# Side-chain replacements in a minibinder against Cse2/CasB

How can a small helical protein grip a surface made largely of loops, where acidic and basic side chains lie among exposed aromatic rings? It must cover nonpolar surface while finding partners for the charged groups it displaces from water. This is the problem posed by a site on the type I-E CRISPR-associated protein Cse2/CasB from Gammaproteobacteria. All structures and binding effects here are computed, not measured.

Target sequence: MTMKLMVLKEDEQEPLKKWYEWIHDTKQKGERARLRRCSSLQEVISQNSFFRLSLPLQGYEKFSLDGLALIAGLLAWIKTPVETGLPEILGKGLDKPVLSELRFQRLLASDNPEEFFQSMRRAIIQGGEKANPVELADQIMHWYQQYKNPDWYQGQRQWQYRFAKPYYAQVN

Starting binder, 65 residues: MTRLEREKKALARYLKSLSRRAKRAGTSEDEIDEMIEGTIDVFKAVQDGRTPPPESLALALRAAQ

Predicted starting complex, target first:
Amino acid sequence: MTMKLMVLKEDEQEPLKKWYEWIHDTKQKGERARLRRCSSLQEVISQNSFFRLSLPLQGYEKFSLDGLALIAGLLAWIKTPVETGLPEILGKGLDKPVLSELRFQRLLASDNPEEFFQSMRRAIIQGGEKANPVELADQIMHWYQQYKNPDWYQGQRQWQYRFAKPYYAQVN
Amino acid sequence: MTRLEREKKALARYLKSLSRRAKRAGTSEDEIDEMIEGTIDVFKAVQDGRTPPPESLALALRAAQ
Repeated sequence: MTMKLMVLKEDEQEPLKKWYEWIHDTKQKGERARLRRCSSLQEVISQNSFFRLSLPLQGYEKFSLDGLALIAGLLAWIKTPVETGLPEILGKGLDKPVLSELRFQRLLASDNPEEFFQSMRRAIIQGGEKANPVELADQIMHWYQQYKNPDWYQGQRQWQYRFAKPYYAQVN
Repeated sequence: MTRLEREKKALARYLKSLSRRAKRAGTSEDEIDEMIEGTIDVFKAVQDGRTPPPESLALALRAAQ
């Protein structure tokens, strides 16, 4: 089931989709490898691939430097674009979810961009490097907007709730 | 507390009021989310000295009714 987007408007989705397709084209194998090797957001923001994403979007306050660095550094790990959202993928499994509830709760508890980067990357890898790329970009942006302005994202608008709902729909 | 911080807190109170009023009026959760995000977009554009995107402005105006 595809999740309703929280933050991204329709005209904002196309640049992200085009960048995702560019970084995963066979011609960009070297650029993708460099981006995947980044172990911090500081390394991500110095990559040519990051500027290819960020420069077209620099006029939008929604697309802050750190938010875009998260998108670039994480979407580089999504090898297989699918319609299914990441939290649904993580909650599926034969006997137990692909990502354990303990690890999922640790991801939900991320409280700064670097911690979120590391935890989400591990989750993507455990999920088989597949997700809906635009939906994932929206989920990352939702987390970051909440991180910067928590008072605007309360109750059922909280990132934790929106991201966890499809995971727990699979687990229960 | 800075002027921006005061304005952000005021926006937070406005968004809570908006959500309550819209729910009482029977507005769907999806439409409430759209109005809230449109209002946030307008706030951010004004802070940057930019003209708000037309879609966001329309949502913010609907929210103000």

The binder faces the site mainly with its first two helices. Each step is compared with the baseline, the best design up to that point.

## Step 1: Leu11Asn/Ala12Met

In the binder's first helix, Leu11 rests against target Trp152 and Ala12 against target Asp151. The Leu11Asn/Ala12Met mutant is predicted to bind much less avidly than the baseline, and no reliable bound structure emerges. Asparagine may cover the indole ring poorly, or methionine may crowd Asp151, but the pair cannot be separated. Neither is kept.

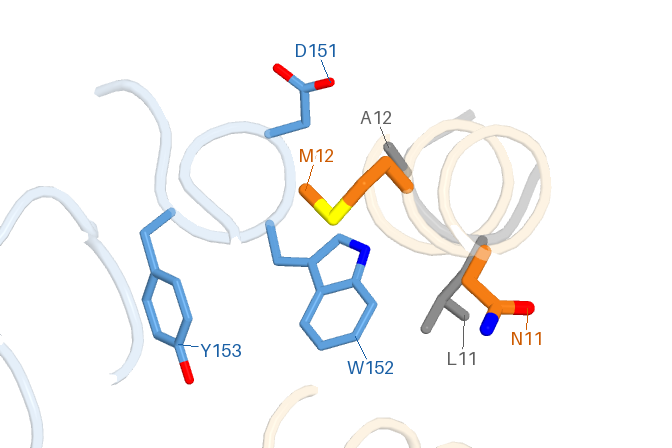
Leu11Asn/Ala12Met laid onto the earlier pose near target Asp151, Trp152 and Tyr153, with old side chains gray, new ones orange and target residues blue. Only one of the repeated predictions is pictured each time, with dashes for its possible hydrogen bonds; the description keeps to bonds found in a majority of the models.

## Step 2: Glu37Gln

Binder Glu37, in the second helix, packs against and hydrogen-bonds to target Tyr153, and forms a salt bridge with target Arg157. The binder with Glu37Gln is expected to bind less avidly than the baseline.

Glutamine touches target Val7 and hydrogen-bonds to Gln145, Tyr153 and Arg157, while binder Lys44 loses its own bond to Gln145. Neutral hydrogen bonds apparently do not make up for the lost charge pair. Glu37 stays.

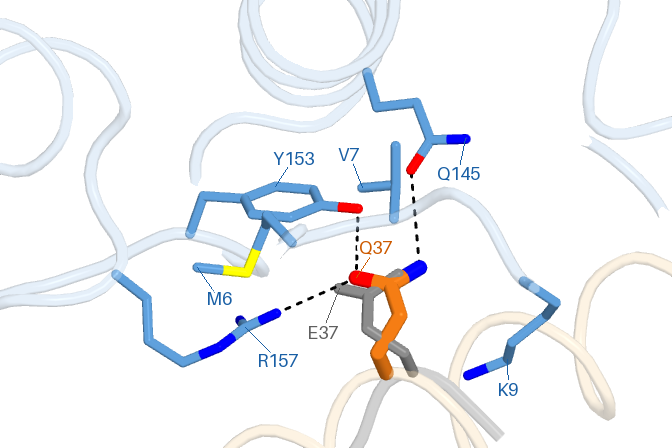
Glu37Gln with target Val7, Gln145, Tyr153 and Arg157.

## Step 3: Glu29Gln

Binder Glu29, early in the second helix, has no persistent contact with the target. Adding Glu29Gln should make predicted binding tighter.

The amide only grazes target Gln156 and Arg157. Removing a charge from an acidic stretch of the binder might help, but such faint contacts do not explain the gain. Gln29 enters the baseline.

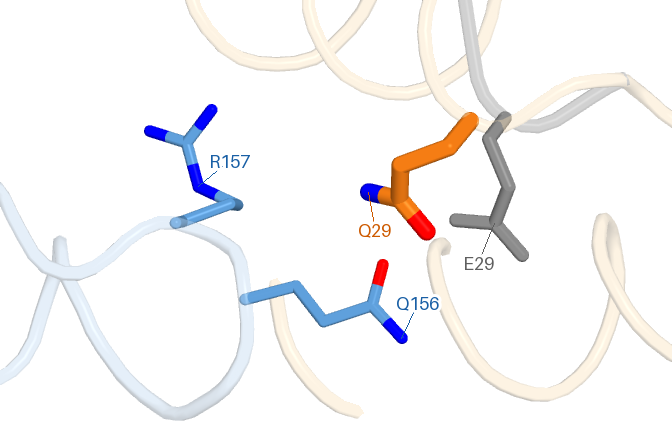
Glu29Gln with target Gln156 and Arg157.

## Step 4: Glu37Asp

In the new baseline, binder Glu37 lies against target Met6, Val7 and Tyr153, keeping its hydrogen bond to Tyr153 and salt bridge to Arg157. If Glu37Asp is made, modelled binding is likely to be far poorer.

Aspartate retains only the salt bridge. The binder shifts, and its Asp33 and Glu34 lose their packing against target Met6 and Lys4, respectively. Charge alone seems insufficient without glutamate's reach, and the replacement is dropped.

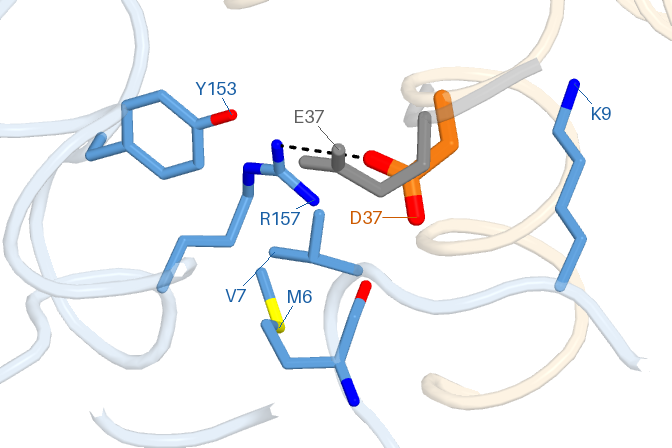
Glu37Asp with target Met6, Val7, Tyr153 and Arg157.

## Step 5: Ala12His/Ile36Leu

Binder Ala12 sits against target Asp151, and Ile36, in the second helix, against target Arg157. The computed interaction between the target and the Ala12His/Ile36Leu variant suffers greatly, with no trustworthy placement of the binder. Histidine may need more room than is available, and leucine branches differently from isoleucine. Either could be responsible, and the baseline stands.

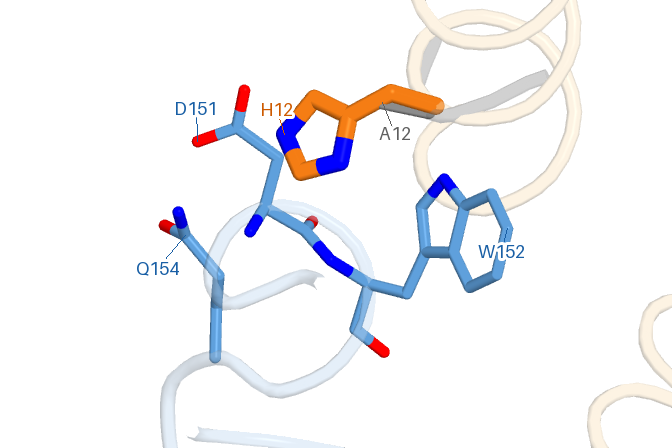
Ala12His laid onto the earlier pose near target Asp151, Trp152 and Gln154.

## Step 6: Gln29Glu/Asp33Glu

Binder Gln29 brushes target Gln156 and Arg157. One turn along, Asp33 touches target Met6 and pairs with both Arg157 and Arg162. The Gln29Glu/Asp33Glu mutant is predicted to bind far less avidly than the baseline.

Glu29 makes no lasting contact. Glu33 packs and pairs with Arg157 but loses Arg162 and Met6, and binder Glu37 leaves target Val7. The longer acid may fit poorly between the arginines, although undoing step 3 probably contributes too. Both are discarded.

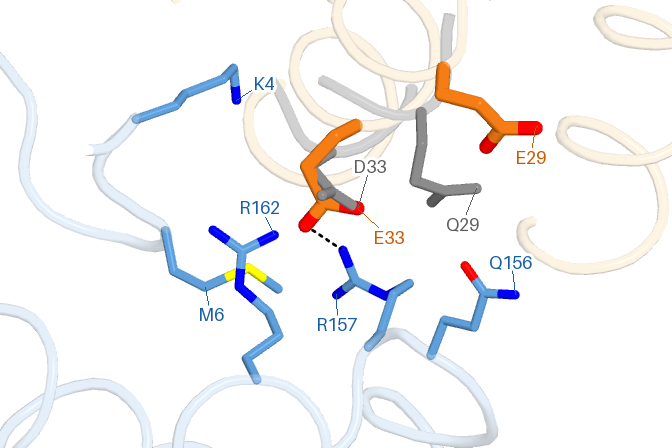
Gln29Glu/Asp33Glu with target Met6, Gln156, Arg157 and Arg162.

## Step 7: Ile40Val

Binder Ile40 presses on target Trp152 from the second helix. Modelling indicates that the binder with Ile40Val should bind much less avidly than the baseline.

Valine still touches Trp152, so no lost partner accounts for the result. Being one carbon smaller, it plausibly leaves a gap beside the ring or within the binder. Ile40 is retained.

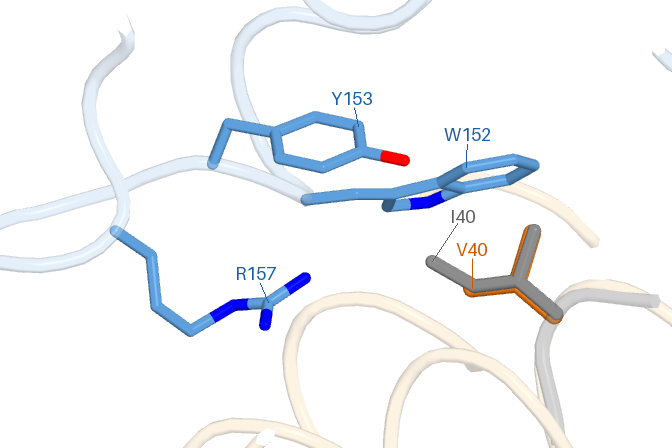
Ile40Val with target Trp152, Tyr153 and Arg157.

## Step 8: Phe43Arg

Binder Phe43, a turn beyond Ile40, also lies against target Trp152. Adding Phe43Arg is expected to make binding much weaker.

Arginine can stack on tryptophan, but here it finds no stable contact with the target. The likely cost is the loss of a rigid, nonpolar wall beside the indole. Phe43 stays.

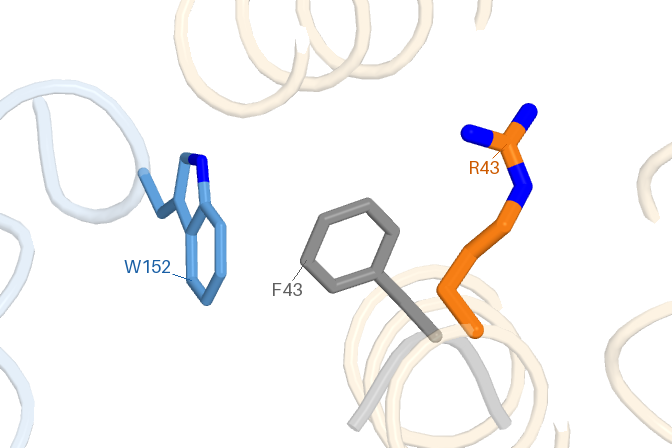
Phe43Arg with target Trp152.

## Step 9: Ser56Trp

Binder Ser56, in the third helix, only skims target Lys9. If Ser56Trp is made, predicted binding is poorer.

The new ring packs against Lys9, but binder Glu55 loses its contact with that lysine. Binder Asp41 also moves away from the like-charged target Glu12, which ought to help. The contacts thus give no clear explanation, though the tryptophan may merely displace an existing interaction. It is not kept.

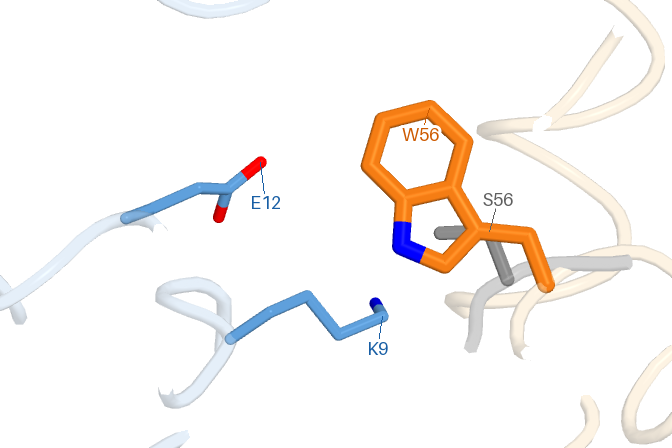
Ser56Trp with target Lys9 and Glu12.

## Step 10: Leu15Tyr

Binder Leu15 meets target Trp152 from the first helix. The modelled interaction with the Leu15Tyr variant suffers severely, and the complex has no well-defined arrangement. A longer, rigid ring with a polar tip probably cannot fit the space that leucine fills. The baseline keeps Leu15.

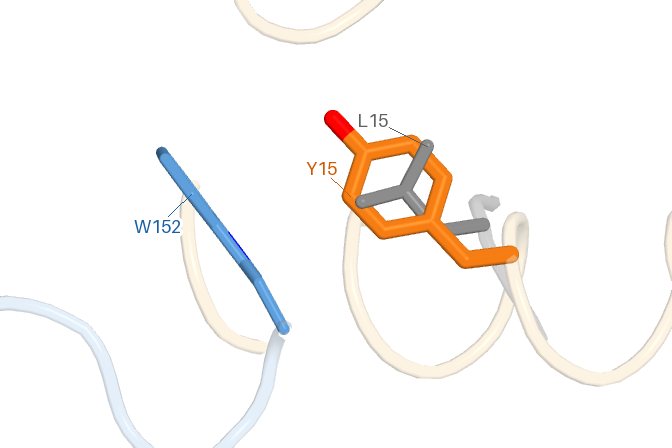
Leu15Tyr with target Trp152.

## Step 11: Glu37Ile

Binder Glu37 packs against target Met6, Val7 and Tyr153, while its carboxylate engages Tyr153 and Arg157. The Glu37Ile mutant is expected to bind far less avidly than the baseline, and it cannot be placed reliably.

Isoleucine offers nonpolar surface but neither charge nor hydrogen bonding. Taken with the glutamine and aspartate results, this suggests that the position needs both length and a negative charge. Glu37 remains.

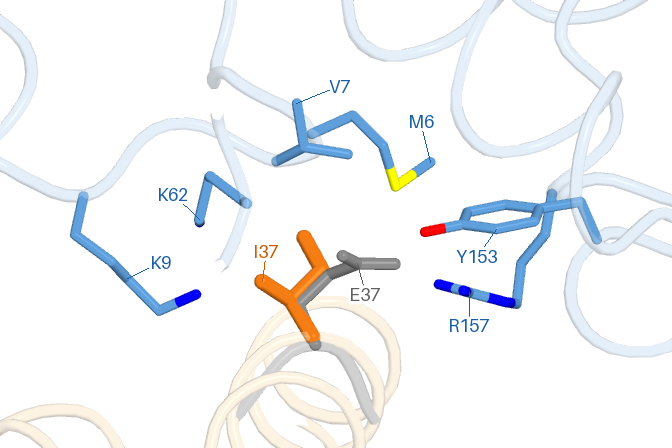
Glu37Ile laid onto the earlier pose near target Met6, Val7, Tyr153 and Arg157.

## Step 12: Ala12Asn/Glu34Leu

Binder Ala12 contacts target Asp151, while Glu34, in the second helix, packs against target Lys4 and forms a salt bridge with it. The binder with Ala12Asn/Glu34Leu is predicted to bind much less avidly than the baseline, with no dependable bound structure. Crowding at position 12, loss of the charge pair, or both could be the cause. Neither replacement is carried forward.

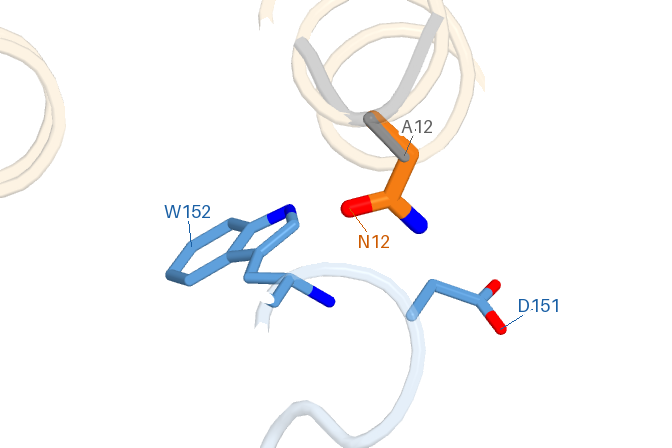
Ala12Asn laid onto the earlier pose near target Asp151 and Trp152.

## Step 13: Glu37Asp/Ile40Gln

Binder Glu37 spans target Met6, Val7, Tyr153 and Arg157, and Ile40 covers part of target Trp152. Adding Glu37Asp/Ile40Gln should make computed binding far weaker, and no convincing complex results. Asp37 is already costly alone, so the effect of Gln40 cannot be judged, although a polar amide seems ill suited to covering the ring. The baseline is unchanged.

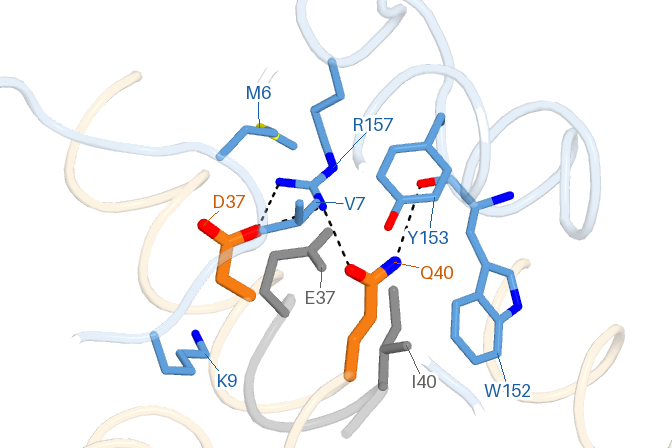
Glu37Asp/Ile40Gln with target Met6, Trp152, Tyr153 and Arg157.

## Step 14: Gln29Glu/Pro53Ser

Binder Gln29 lightly touches target Gln156 and Arg157. Pro53, in the loop before the third helix, has no regular target partner. If Gln29Glu/Pro53Ser is made, binding is predicted to be better.

Glu29 grazes Gln156, and Ser53 grazes target Lys9. This variant differs from the starting design only at position 53, yet surpasses the Gln29 design, which points to serine as the source of the gain. A more flexible loop might settle more easily, but the contacts reveal little. Both replacements enter the baseline.

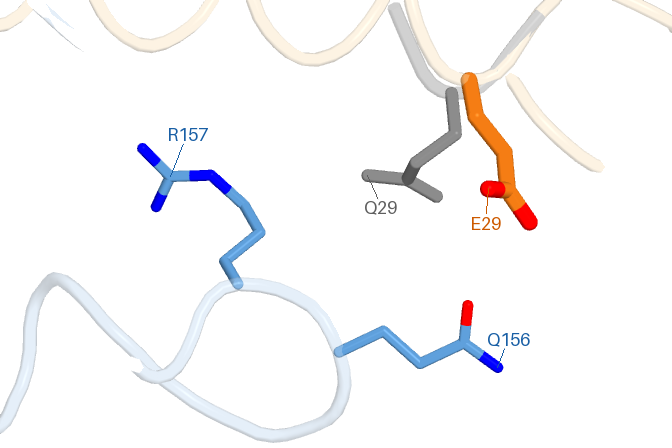
Gln29Glu with target Gln156 and Arg157.

## Step 15: Lys44Trp

Binder Lys44, late in the second helix, now makes only glancing contact with target Glu61, Gln145 and Trp152. The predicted interaction between the target and the Lys44Trp variant benefits.

Trp44 packs against target Glu61, Lys62 and Trp152. Binder Asp33, Glu37 and Asp48 gain packing with target Arg157, Met6 and Tyr60, respectively. Binder Lys9 and Ala12 lose their hold on target Asp151, and binder Asp30 leaves target Lys4. The broad indole probably fills space that lysine leaves open, outweighing these losses. Trp44 joins the baseline.

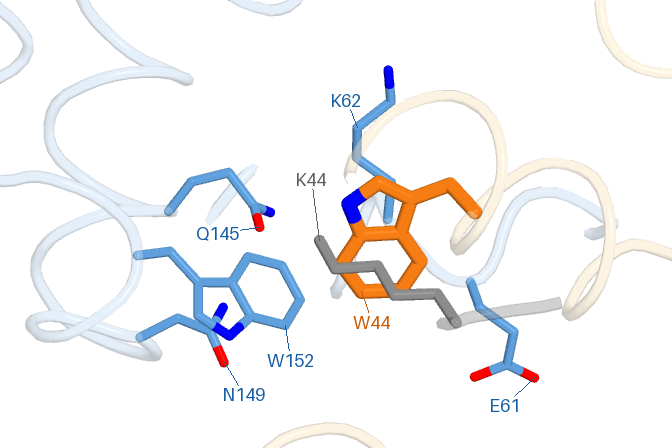
Lys44Trp with target Glu61, Lys62, Gln145 and Trp152.

## Step 16: Ala12Phe

Binder Ala12 now sits just within reach of target Asp151 and Trp152. The Ala12Phe mutant is predicted to bind much less avidly than the baseline, and its placement is unreliable.

This replacement isolates position 12. Methionine, histidine and asparagine there also accompany large losses, so the simplest inference is that the helix passes too close to the target for a larger side chain. Ala12 stays.

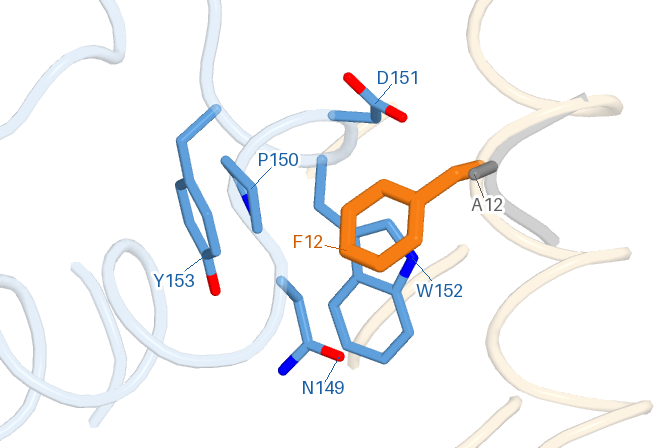
Ala12Phe laid onto the earlier pose near target Pro150, Asp151 and Trp152.

## Step 17: Trp44Gly

Binder Trp44 lies against target Glu61, Lys62 and Trp152. The binder with Trp44Gly is expected to bind less avidly than the baseline.

Glycine keeps only a faint contact with Glu61. Binder Ala12 regains target Asp151, Asp33 pairs with target Arg162, and Glu37 hydrogen-bonds to target Tyr153, but these apparently do not replace the ring's packing. Glycine may also loosen the helix. Trp44 is retained.

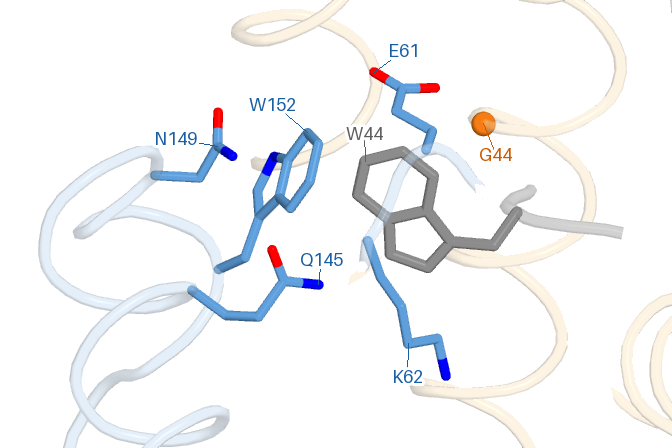
Trp44Gly with target Glu61, Lys62 and Trp152.

## What the predictions favor

The best design is the one from step 15, which differs from the start by Lys44Trp/Pro53Ser. It is predicted to bind far better than the starting binder, and its interface is modelled with confidence.

Final binder: MTRLEREKKALARYLKSLSRRAKRAGTSEDEIDEMIEGTIDVFWAVQDGRTPSPESLALALRAAQ

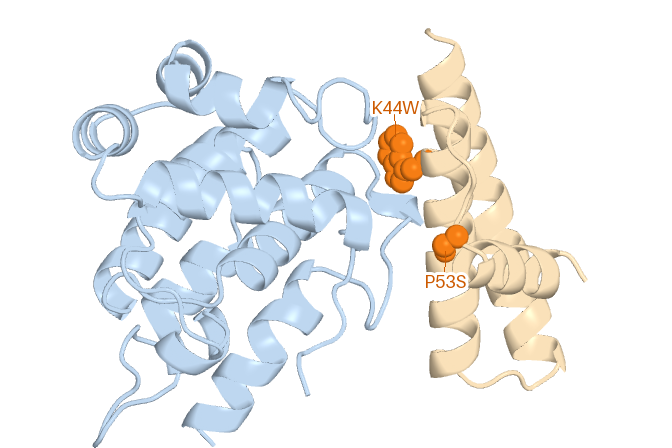
The final complex, with the target pale blue, the binder pale orange and the side chains that differ from the start as orange spheres.

The predictions favor a close-fitting nonpolar pocket around target Trp152, built from binder Leu11, Leu15, Ile40, Phe43 and Trp44, with Lys8 adding packing and a backbone hydrogen bond. Shape appears to matter as much as hydrophobicity: leucine is preferred at 15, isoleucine at 40 and phenylalanine at 43. Position 44 favors a large ring that also reaches target Glu61 and Lys62, whereas position 12 favors small alanine.

Around this pocket, binder Asp33 and Ile36 meet target Arg157, and Asp41 pairs with target Lys9. Binder Asp48 and Arg50 flank target Tyr60, with Arg50 also pairing with target Asp11. Glutamate is preferred to every alternative tried at 37, although the final model shows it only packing against target Met6. Serine is favored over proline at 53 despite having no firm contact.

The changes to avoid, by these predictions, are bulk at 12 or 56, shortening or neutralizing Glu37, and any gap, oversized ring or charge in place of the side chains at 15, 40 and 43 that enclose target Trp152.